# Fitting a minibinder to the charged loops of a guanylyltransferase

How does a small helical protein hold a surface made mostly of loops, rich in arginine, lysine and aspartate? Polar groups there already pair well with water, so a binder must replace the water it displaces with well-placed partners. That is the problem posed by this site on a probable molybdenum cofactor guanylyltransferase from Gracilibacillus.

Target sequence: MDITGLIIAGGESSRFHEPKAFAKYKNKDFYLHSVEALNSVTDNIIIVTKEEYIERFDHQLTVIVDDDSFRGMGPLAGLYSGMKQVESEWYTVLPVDTPCMTGEILKKLLPSPDSGIQAYIPVVKDRKQPMIASYHNSVKQTIYDLLSKDKRSMHGFLEQIHAKYVPFGDHYVKCFSNINTKEEFSKINLE

Starting minibinder, 92 residues: NDEGLTPDEKERRRHAIAEGFIAQLKAIFDEYVAQVSDPAKRQKMKDRYNKYLNDINELADRLEEEYSDAELEAEGQRLLAEFRAYVEKVAQ

Backbone model:
Amino acid sequence: MDITGLIIAGGESSRFHEPKAFAKYKNKDFYLHSVEALNSVTDNIIIVTKEEYIERFDHQLTVIVDDDSFRGMGPLAGLYSGMKQVESEWYTVLPVDTPCMTGEILKKLLPSPDSGIQAYIPVVKDRKQPMIASYHNSVKQTIYDLLSKDKRSMHGFLEQIHAKYVPFGDHYVKCFSNINTKEEFSKINLE
Amino acid sequence: NDEGLTPDEKERRRHAIAEGFIAQLKAIFDEYVAQVSDPAKRQKMKDRYNKYLNDINELADRLEEEYSDAELEAEGQRLLAEFRAYVEKVAQ
């Protein structure tokens, strides 16, 4: 199966005033936790970030910025840019702010031989997790069309594709936890 | 209130609120960028517009329990006020 891993690392958080990619969990940068998890499903990983952060990532990793056409247009721009950089049949996507995510969960999001399915998206406590998901390369055109119309929401994107939602029980909640505040960051490091 | 709504209905309501703020953000941007011919000033307005558009979409797309609809409304109004102040200053 042809899979490329995409790490979307270009977002800013007004409540977490430093780039989350370089915050530490268990003495390792958040983005390296994302790399470790993705390495369970692929050797081909691309990090999509901002120009100013490129030199801070491990120099052995492939690090890019948003395509010029959609620079700064949010997470869909990051997805599009990674898909444009390397052609693959499937892309498994992970943000940097879920440092507790595991390869075991990502393996459960890998495609099965289902006709017409364009995405495998986890659902945890009735919440869709579209930034921790596998996407078929056919969504690249859908993303392009949406961004060309200045439509940037993940919700709007999900309405335009044929997704299979993969339910996860409550004991997986920590694995999907986004770390967005200093209080949440402190809490996970005490564990 | 939220008690009679499914998770999908709650998600749609958040995005409808966000769409209202996005429309207002665009109206402010269009109003002020039309007053300015200097490419550098237009680019500053566009960069800030893009940032706040992303912020509004991020708030609506977040799958966290820390934001109520009232908090989304309040944050959206704050972003609109900040954006209007910014583009007004740049237009001067």

All structures and binding outcomes here come from models, and none has been measured. Each candidate makes substitutions in the binder and is compared with the parent, the best design so far. Substitutions come in groups, so their individual effects can only be inferred.

## p.Asn54Asp, p.Arg62Gln and p.Glu65Pro

Asn54, in helix 2, hydrogen-bonds to target Arg152 and the Gly72 backbone and rests against Met73. In the following loop, Arg62 lies near the like-charged target Arg15, and Glu65 pairs with target Arg127.

The candidate is predicted to weaken binding, and its placement is uncertain. Aspartate cannot donate a hydrogen bond as asparagine does, while proline forfeits a salt bridge and constrains the loop. Either could contribute.

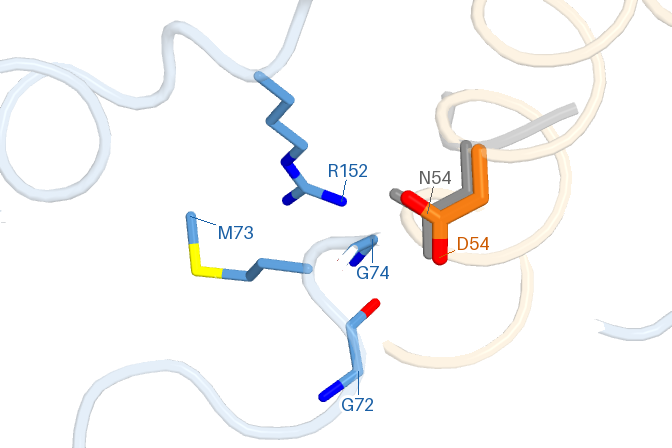
p.Asn54Asp overlaid on the parent's pose near target Gly72, Met73 and Arg152, with the old side chain gray, the new one orange and target residues blue. The close-ups each come from a single predicted structure, whose polar contacts are dashed; some don't hold up in repeat predictions, and the text doesn't count them.

## p.His15Gln, p.Arg62Gln and p.Glu66Lys

His15, in helix 1, lies against target His155. Arg62 and Glu66 both sit near target Arg15, with Glu66 forming a salt bridge to it despite the nearby target Glu184.

These changes are predicted to diminish binding. Gln15 keeps the His155 contact and adds a hydrogen bond to target Ser153, but neither Gln62 nor Lys66 finds a lasting partner. Losing the salt bridge may outweigh the gain.

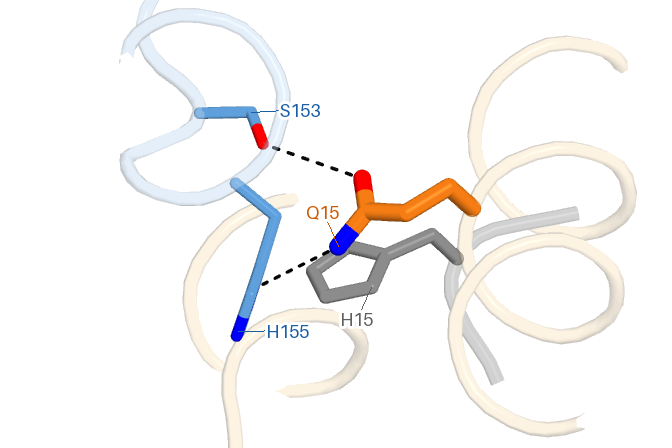
p.His15Gln beside target Ser153 and His155.

## p.Tyr49Arg, p.Leu53Phe and p.Asn54Leu

Along helix 2, Tyr49 grazes target Asp150, Leu53 leans on target Arg152, and Asn54 hydrogen-bonds to Gly72 and Arg152.

Binding is predicted to weaken greatly, with no reliable docking arrangement. Leucine cannot replace the hydrogen bonds of Asn54, and Arg49 brings positive charge toward Arg152, both plausible costs.

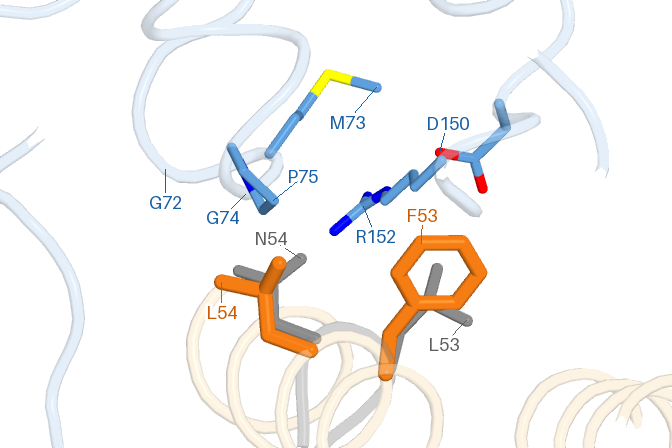
p.Leu53Phe and p.Asn54Leu overlaid on the parent's pose near target Gly72, Asp150 and Arg152.

## p.Tyr49Phe and p.Asn50Ala

Tyr49 makes only slight contact with target Asp150, while its neighbor Asn50 hydrogen-bonds to target Arg152.

The pair is predicted to diminish binding sharply, leaving the complex poorly defined. Both substitutions remove polar groups, which suggests that this patch needs hydrogen-bonding partners.

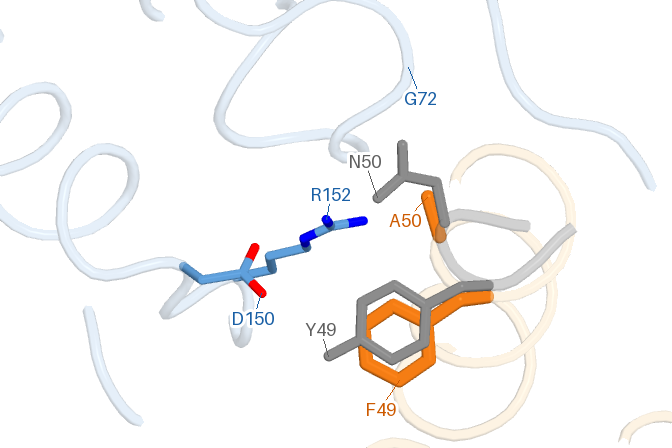
p.Asn50Ala and p.Tyr49Phe overlaid on the parent's pose near target Gly72, Asp150 and Arg152.

## p.Leu63Glu and p.Tyr67Trp

In the binder's loop, Leu63 touches target Lys128 and Gln129, and its backbone hydrogen-bonds to Arg127. Tyr67 brushes target Arg15.

The candidate is predicted to weaken binding. Glu63 gains a salt bridge to Arg127, but Trp67 has no persistent partner, and binder Asp61 loses its hold on target Met154. The new ion pair apparently fails to repay the lost packing.

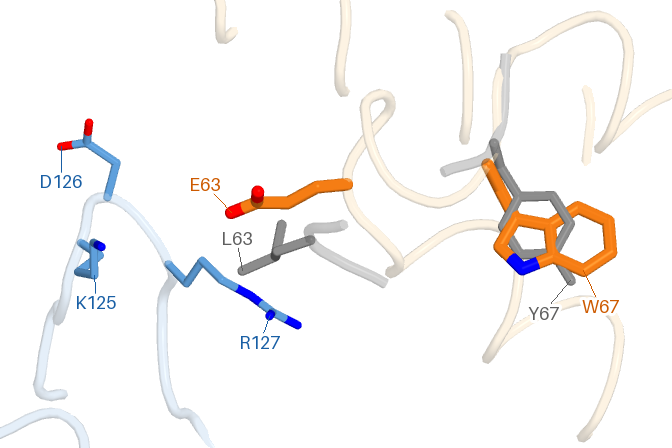
p.Leu63Glu and p.Tyr67Trp near target Lys125, Asp126 and Arg127, with the parent overlaid on the new pose.

## p.His15Asn, p.Asn50Asp and p.Asn54Asp

His15 contacts target His155. Asn50 and Asn54 both hydrogen-bond to target Arg152, and Asn54 also reaches the Gly72 backbone.

Together, the substitutions are predicted to weaken binding severely, and no dependable pose emerges. Acids might seem natural partners for arginine, but they cost more to strip of water and cannot donate to a backbone carbonyl.

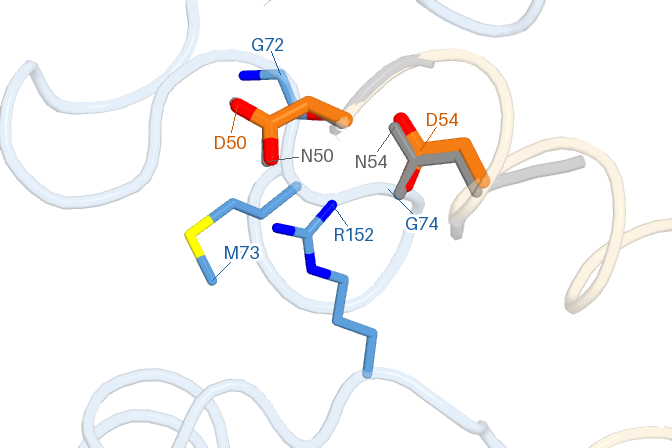
p.Asn54Asp and p.Asn50Asp overlaid on the parent's pose near target Gly72, Met73 and Arg152.

## p.Asp8Lys and p.Asn50Met

Asp8, in helix 1, forms a salt bridge with target Lys128, and Asn50 hydrogen-bonds to target Arg152.

This candidate is predicted to diminish binding greatly and cannot be placed with confidence. Lys8 would face a like charge and methionine lacks the amide, so two separate anchors probably suffer at once.

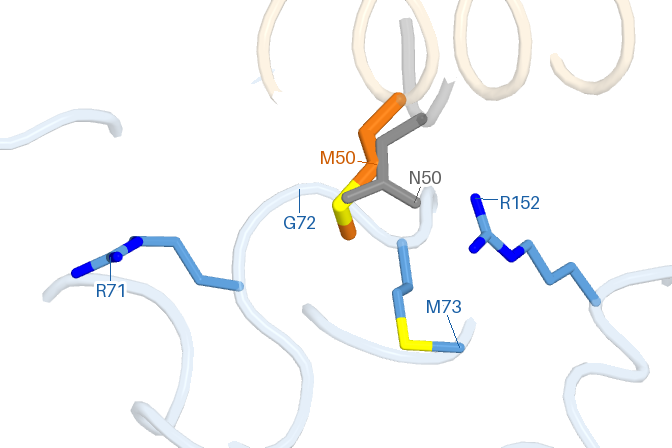
p.Asn50Met near target Arg71, Gly72, Met73 and Arg152.

## p.Leu53Ile, p.Asp61Ser and p.Arg62Tyr

Leu53 rests on target Arg152. Asp61, at the end of helix 2, touches target Ser153 and hydrogen-bonds to the backbone of Met154 and His155. Arg62 sits near target Arg15.

The combination is predicted to strengthen binding and becomes the parent. The binder shifts: Ile53 still meets Arg152, while Tyr62 lies against target Arg127 and Ser61 only skims it. Binder Glu66 gains a salt bridge to Arg127, and Glu11 and Asn50 settle against target Lys128 and Gly72, respectively. Asn54 loses its bond to Arg152, and Leu63 its backbone bond to Arg127. The gain may come from this overall repositioning.

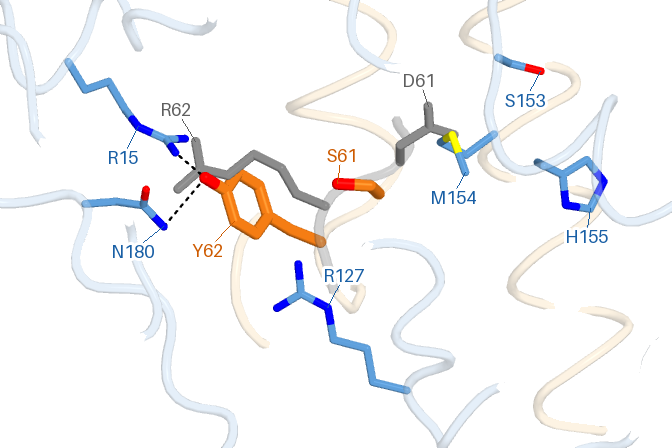
p.Arg62Tyr and p.Asp61Ser near target Arg15, Arg127, Met154 and His155.

## p.Asp8Asn, p.Glu11Lys and p.Arg12Glu

In this parent's helix 1, Asp8 only grazes target Lys128, whereas Glu11 forms a salt bridge with it and touches His155. Arg12 lightly contacts target His155 and Glu159.

Binding is predicted to weaken markedly, and the pose becomes unreliable. Repulsion is a likely cause, since Lys11 would face Lys128 and Glu12 would approach Glu159.

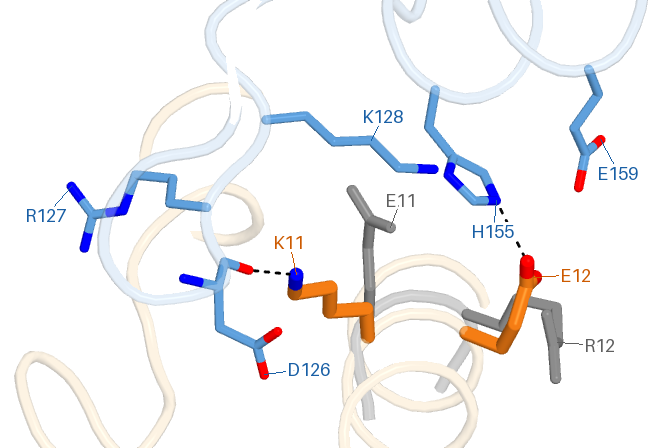
p.Glu11Lys and p.Arg12Glu near target Lys128, His155 and Glu159.

## p.Asn57Leu, p.Ser61Asp and p.Tyr62Arg

Asn57, in helix 2, lies against target Ser153. Ser61 skims target Arg127, and Tyr62 rests on it.

The set is predicted to boost binding and is carried forward. Leu57 covers both Arg152 and Ser153, while the restored Asp61 and Arg62 make only glancing contacts. Leucine is the likeliest contributor, since it favors helices and can nestle against the hydrocarbon stem of arginine.

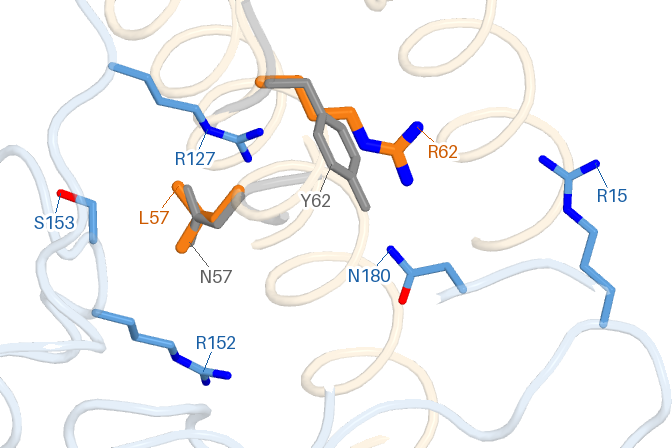
p.Asn57Leu and p.Tyr62Arg near target Arg127, Arg152 and Ser153.

## p.Glu19His and p.Asn50Ile

Glu19, in helix 1, just reaches target Ser153. Asn50 sits against target Gly72 and hydrogen-bonds to Arg152.

The pair is predicted to diminish binding steeply, with no trustworthy pose. Branched, nonpolar isoleucine probably suits this polar spot poorly, although losing an acid near a basic loop may also matter.

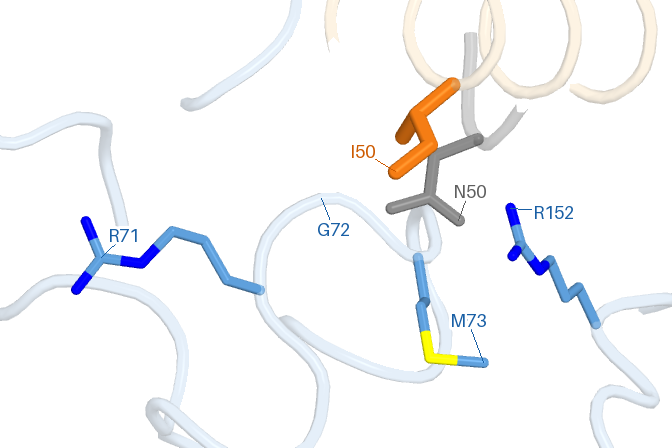
p.Asn50Ile near target Arg71, Gly72, Met73 and Arg152.

## p.Glu19Arg, p.Asn54Gln and p.Leu63Trp

Glu19 brushes target Ser153, Asn54 hydrogen-bonds to the target Gly72 backbone, and Leu63 leans on target Arg127.

The candidate is predicted to weaken binding greatly. Arg19 finds no stable partner, and Trp63 stays on Arg127. Gln54 loses the Gly72 bond and only skims target Met73, Gly74, Pro75 and Arg152. One extra methylene may carry the amide past its partner.

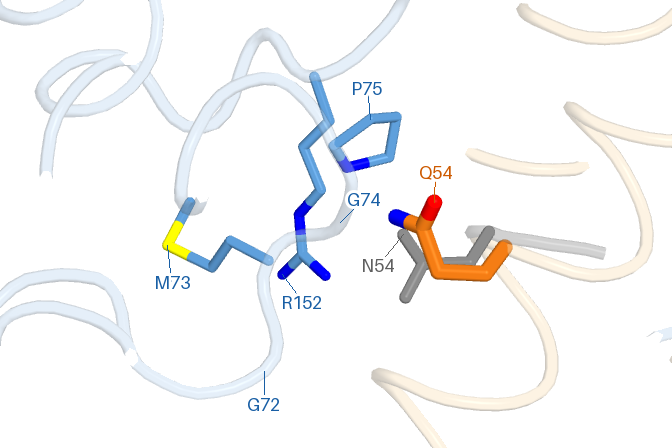
p.Asn54Gln near target Gly72, Met73, Gly74, Pro75 and Arg152.

## p.Ile53His and p.Arg62Lys

Ile53 contacts target Arg152, while Arg62 makes only fleeting contact with target Arg127.

These substitutions are predicted to strengthen binding, giving a new parent. His53 both lies against Arg152 and hydrogen-bonds to it, and binder Asn54 recovers its own bond to that arginine. Lys62 has no lasting contact, so histidine is the more plausible source of the gain: its ring offers a flat face and an acceptor nitrogen.

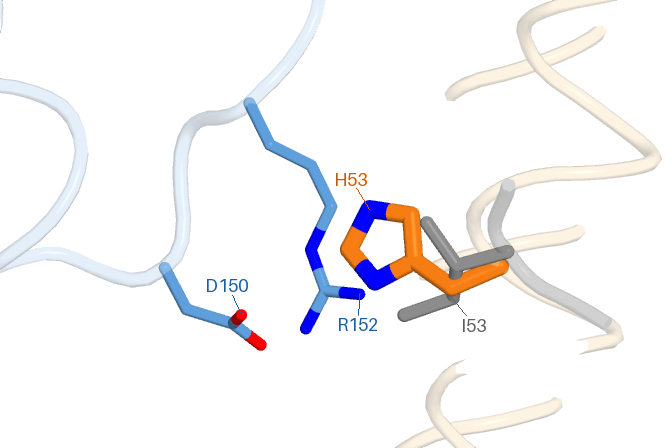
p.Ile53His beside target Asp150 and Arg152.

## p.His15Gln and p.Leu63Phe

His15 rests against target His155, and Leu63 against target Arg127.

The changes are predicted to diminish binding. Gln15 and Phe63 keep the same partners, so the contacts do not explain the decline.

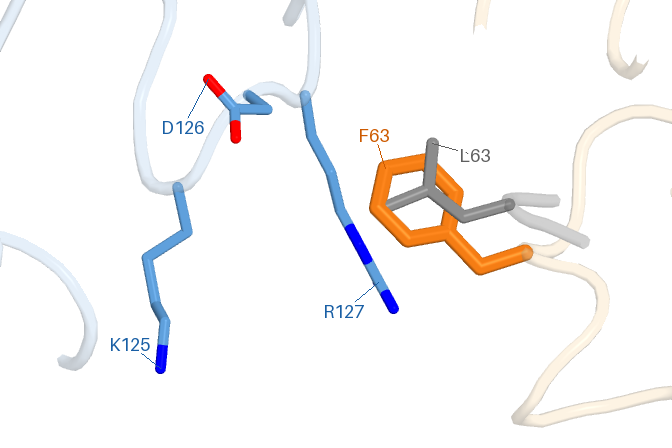
p.Leu63Phe near target Lys125, Asp126 and Arg127.

## p.Asp8Glu, p.Glu19Asn and p.Asp61Lys

In this parent, Asp8 forms a salt bridge with target Lys128, Glu19 grazes target Lys151 and Ser153, and Asp61 has no persistent partner.

Binding is predicted to weaken substantially, and the binder's position is unresolved. Glu8 preserves charge but changes reach. The other substitutions make the binder less negative, which may hurt against a basic surface even without direct contacts.

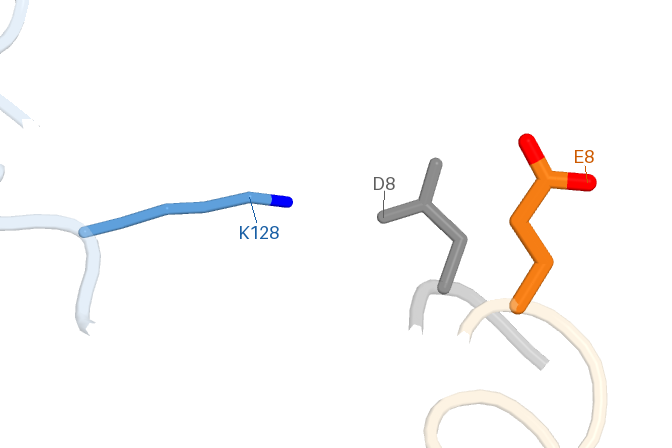
p.Asp8Glu overlaid on the parent's pose beside target Lys128.

## p.Asn50Asp, p.Asn54Asp and p.Leu57Glu

Asn50 and Asn54 each engage target Gly72 and Arg152, while Leu57 covers Arg152 and Ser153.

The trio is predicted to diminish binding greatly. The binder slides: Asp54 bonds to target Ser153 and the backbone of Met154 and His155, while Asp50 bonds to Ser153 through backbone but approaches the like-charged target Glu159. Glu57 is left unpaired, and binder His53 loses its bond to Arg152. Added negative charge apparently cannot replace the fit around that arginine.

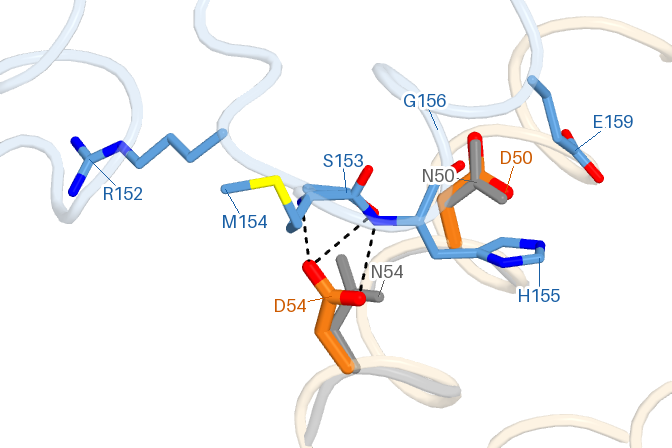
p.Asn54Asp and p.Asn50Asp near target Arg152, Ser153, His155 and Glu159, with the parent overlaid on the new pose.

## The resulting design

The best design overall carries p.Leu53His, p.Asn57Leu and p.Arg62Lys relative to the start. It is predicted to bind far more strongly, and its interface is modelled with confidence.

Final sequence: NDEGLTPDEKERRRHAIAEGFIAQLKAIFDEYVAQVSDPAKRQKMKDRYNKYHNDILELADKLEEEYSDAELEAEGQRLLAEFRAYVEKVAQ

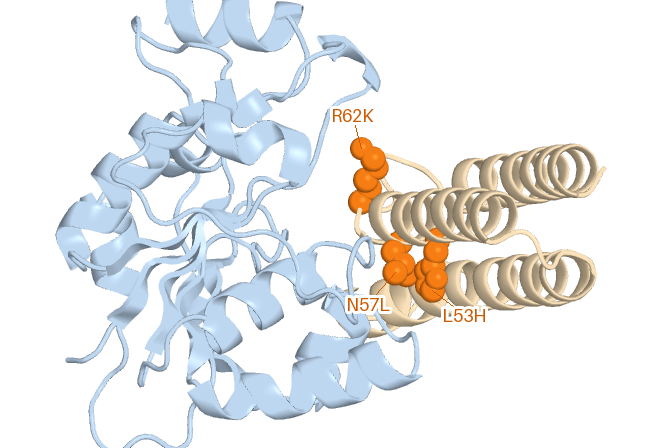
The final complex, with the target pale blue, the binder pale orange and side chains that differ from the start as orange spheres.

## What this target wants from a binder

The predictions favor surrounding target Arg152 from helix 2. Asn50 and Asn54 supply short, neutral amides that also engage target Gly72, His53 adds a hydrogen-bonding ring, and Leu57 provides nonpolar cover. Nearby, the binder's Tyr49 hydrogen-bonds to target Asp150.

On helix 1, they favor the acids Asp8 and Glu11 opposite target Lys128, with His15 against target His155. In the loop, Leu63 and Glu66 meet target Arg127 with packing and opposite charge. Position 62 seems more tolerant, since improved designs hold tyrosine, arginine or lysine there.

The predictions disfavor replacing Asn50 or Asn54 with acidic or nonpolar residues, lengthening Asn54, making position 63 aromatic or acidic, and swapping the binder's acids, including Glu19, for bases. Because substitutions were never tested singly, these preferences remain inferences, best supported at positions 50 and 54.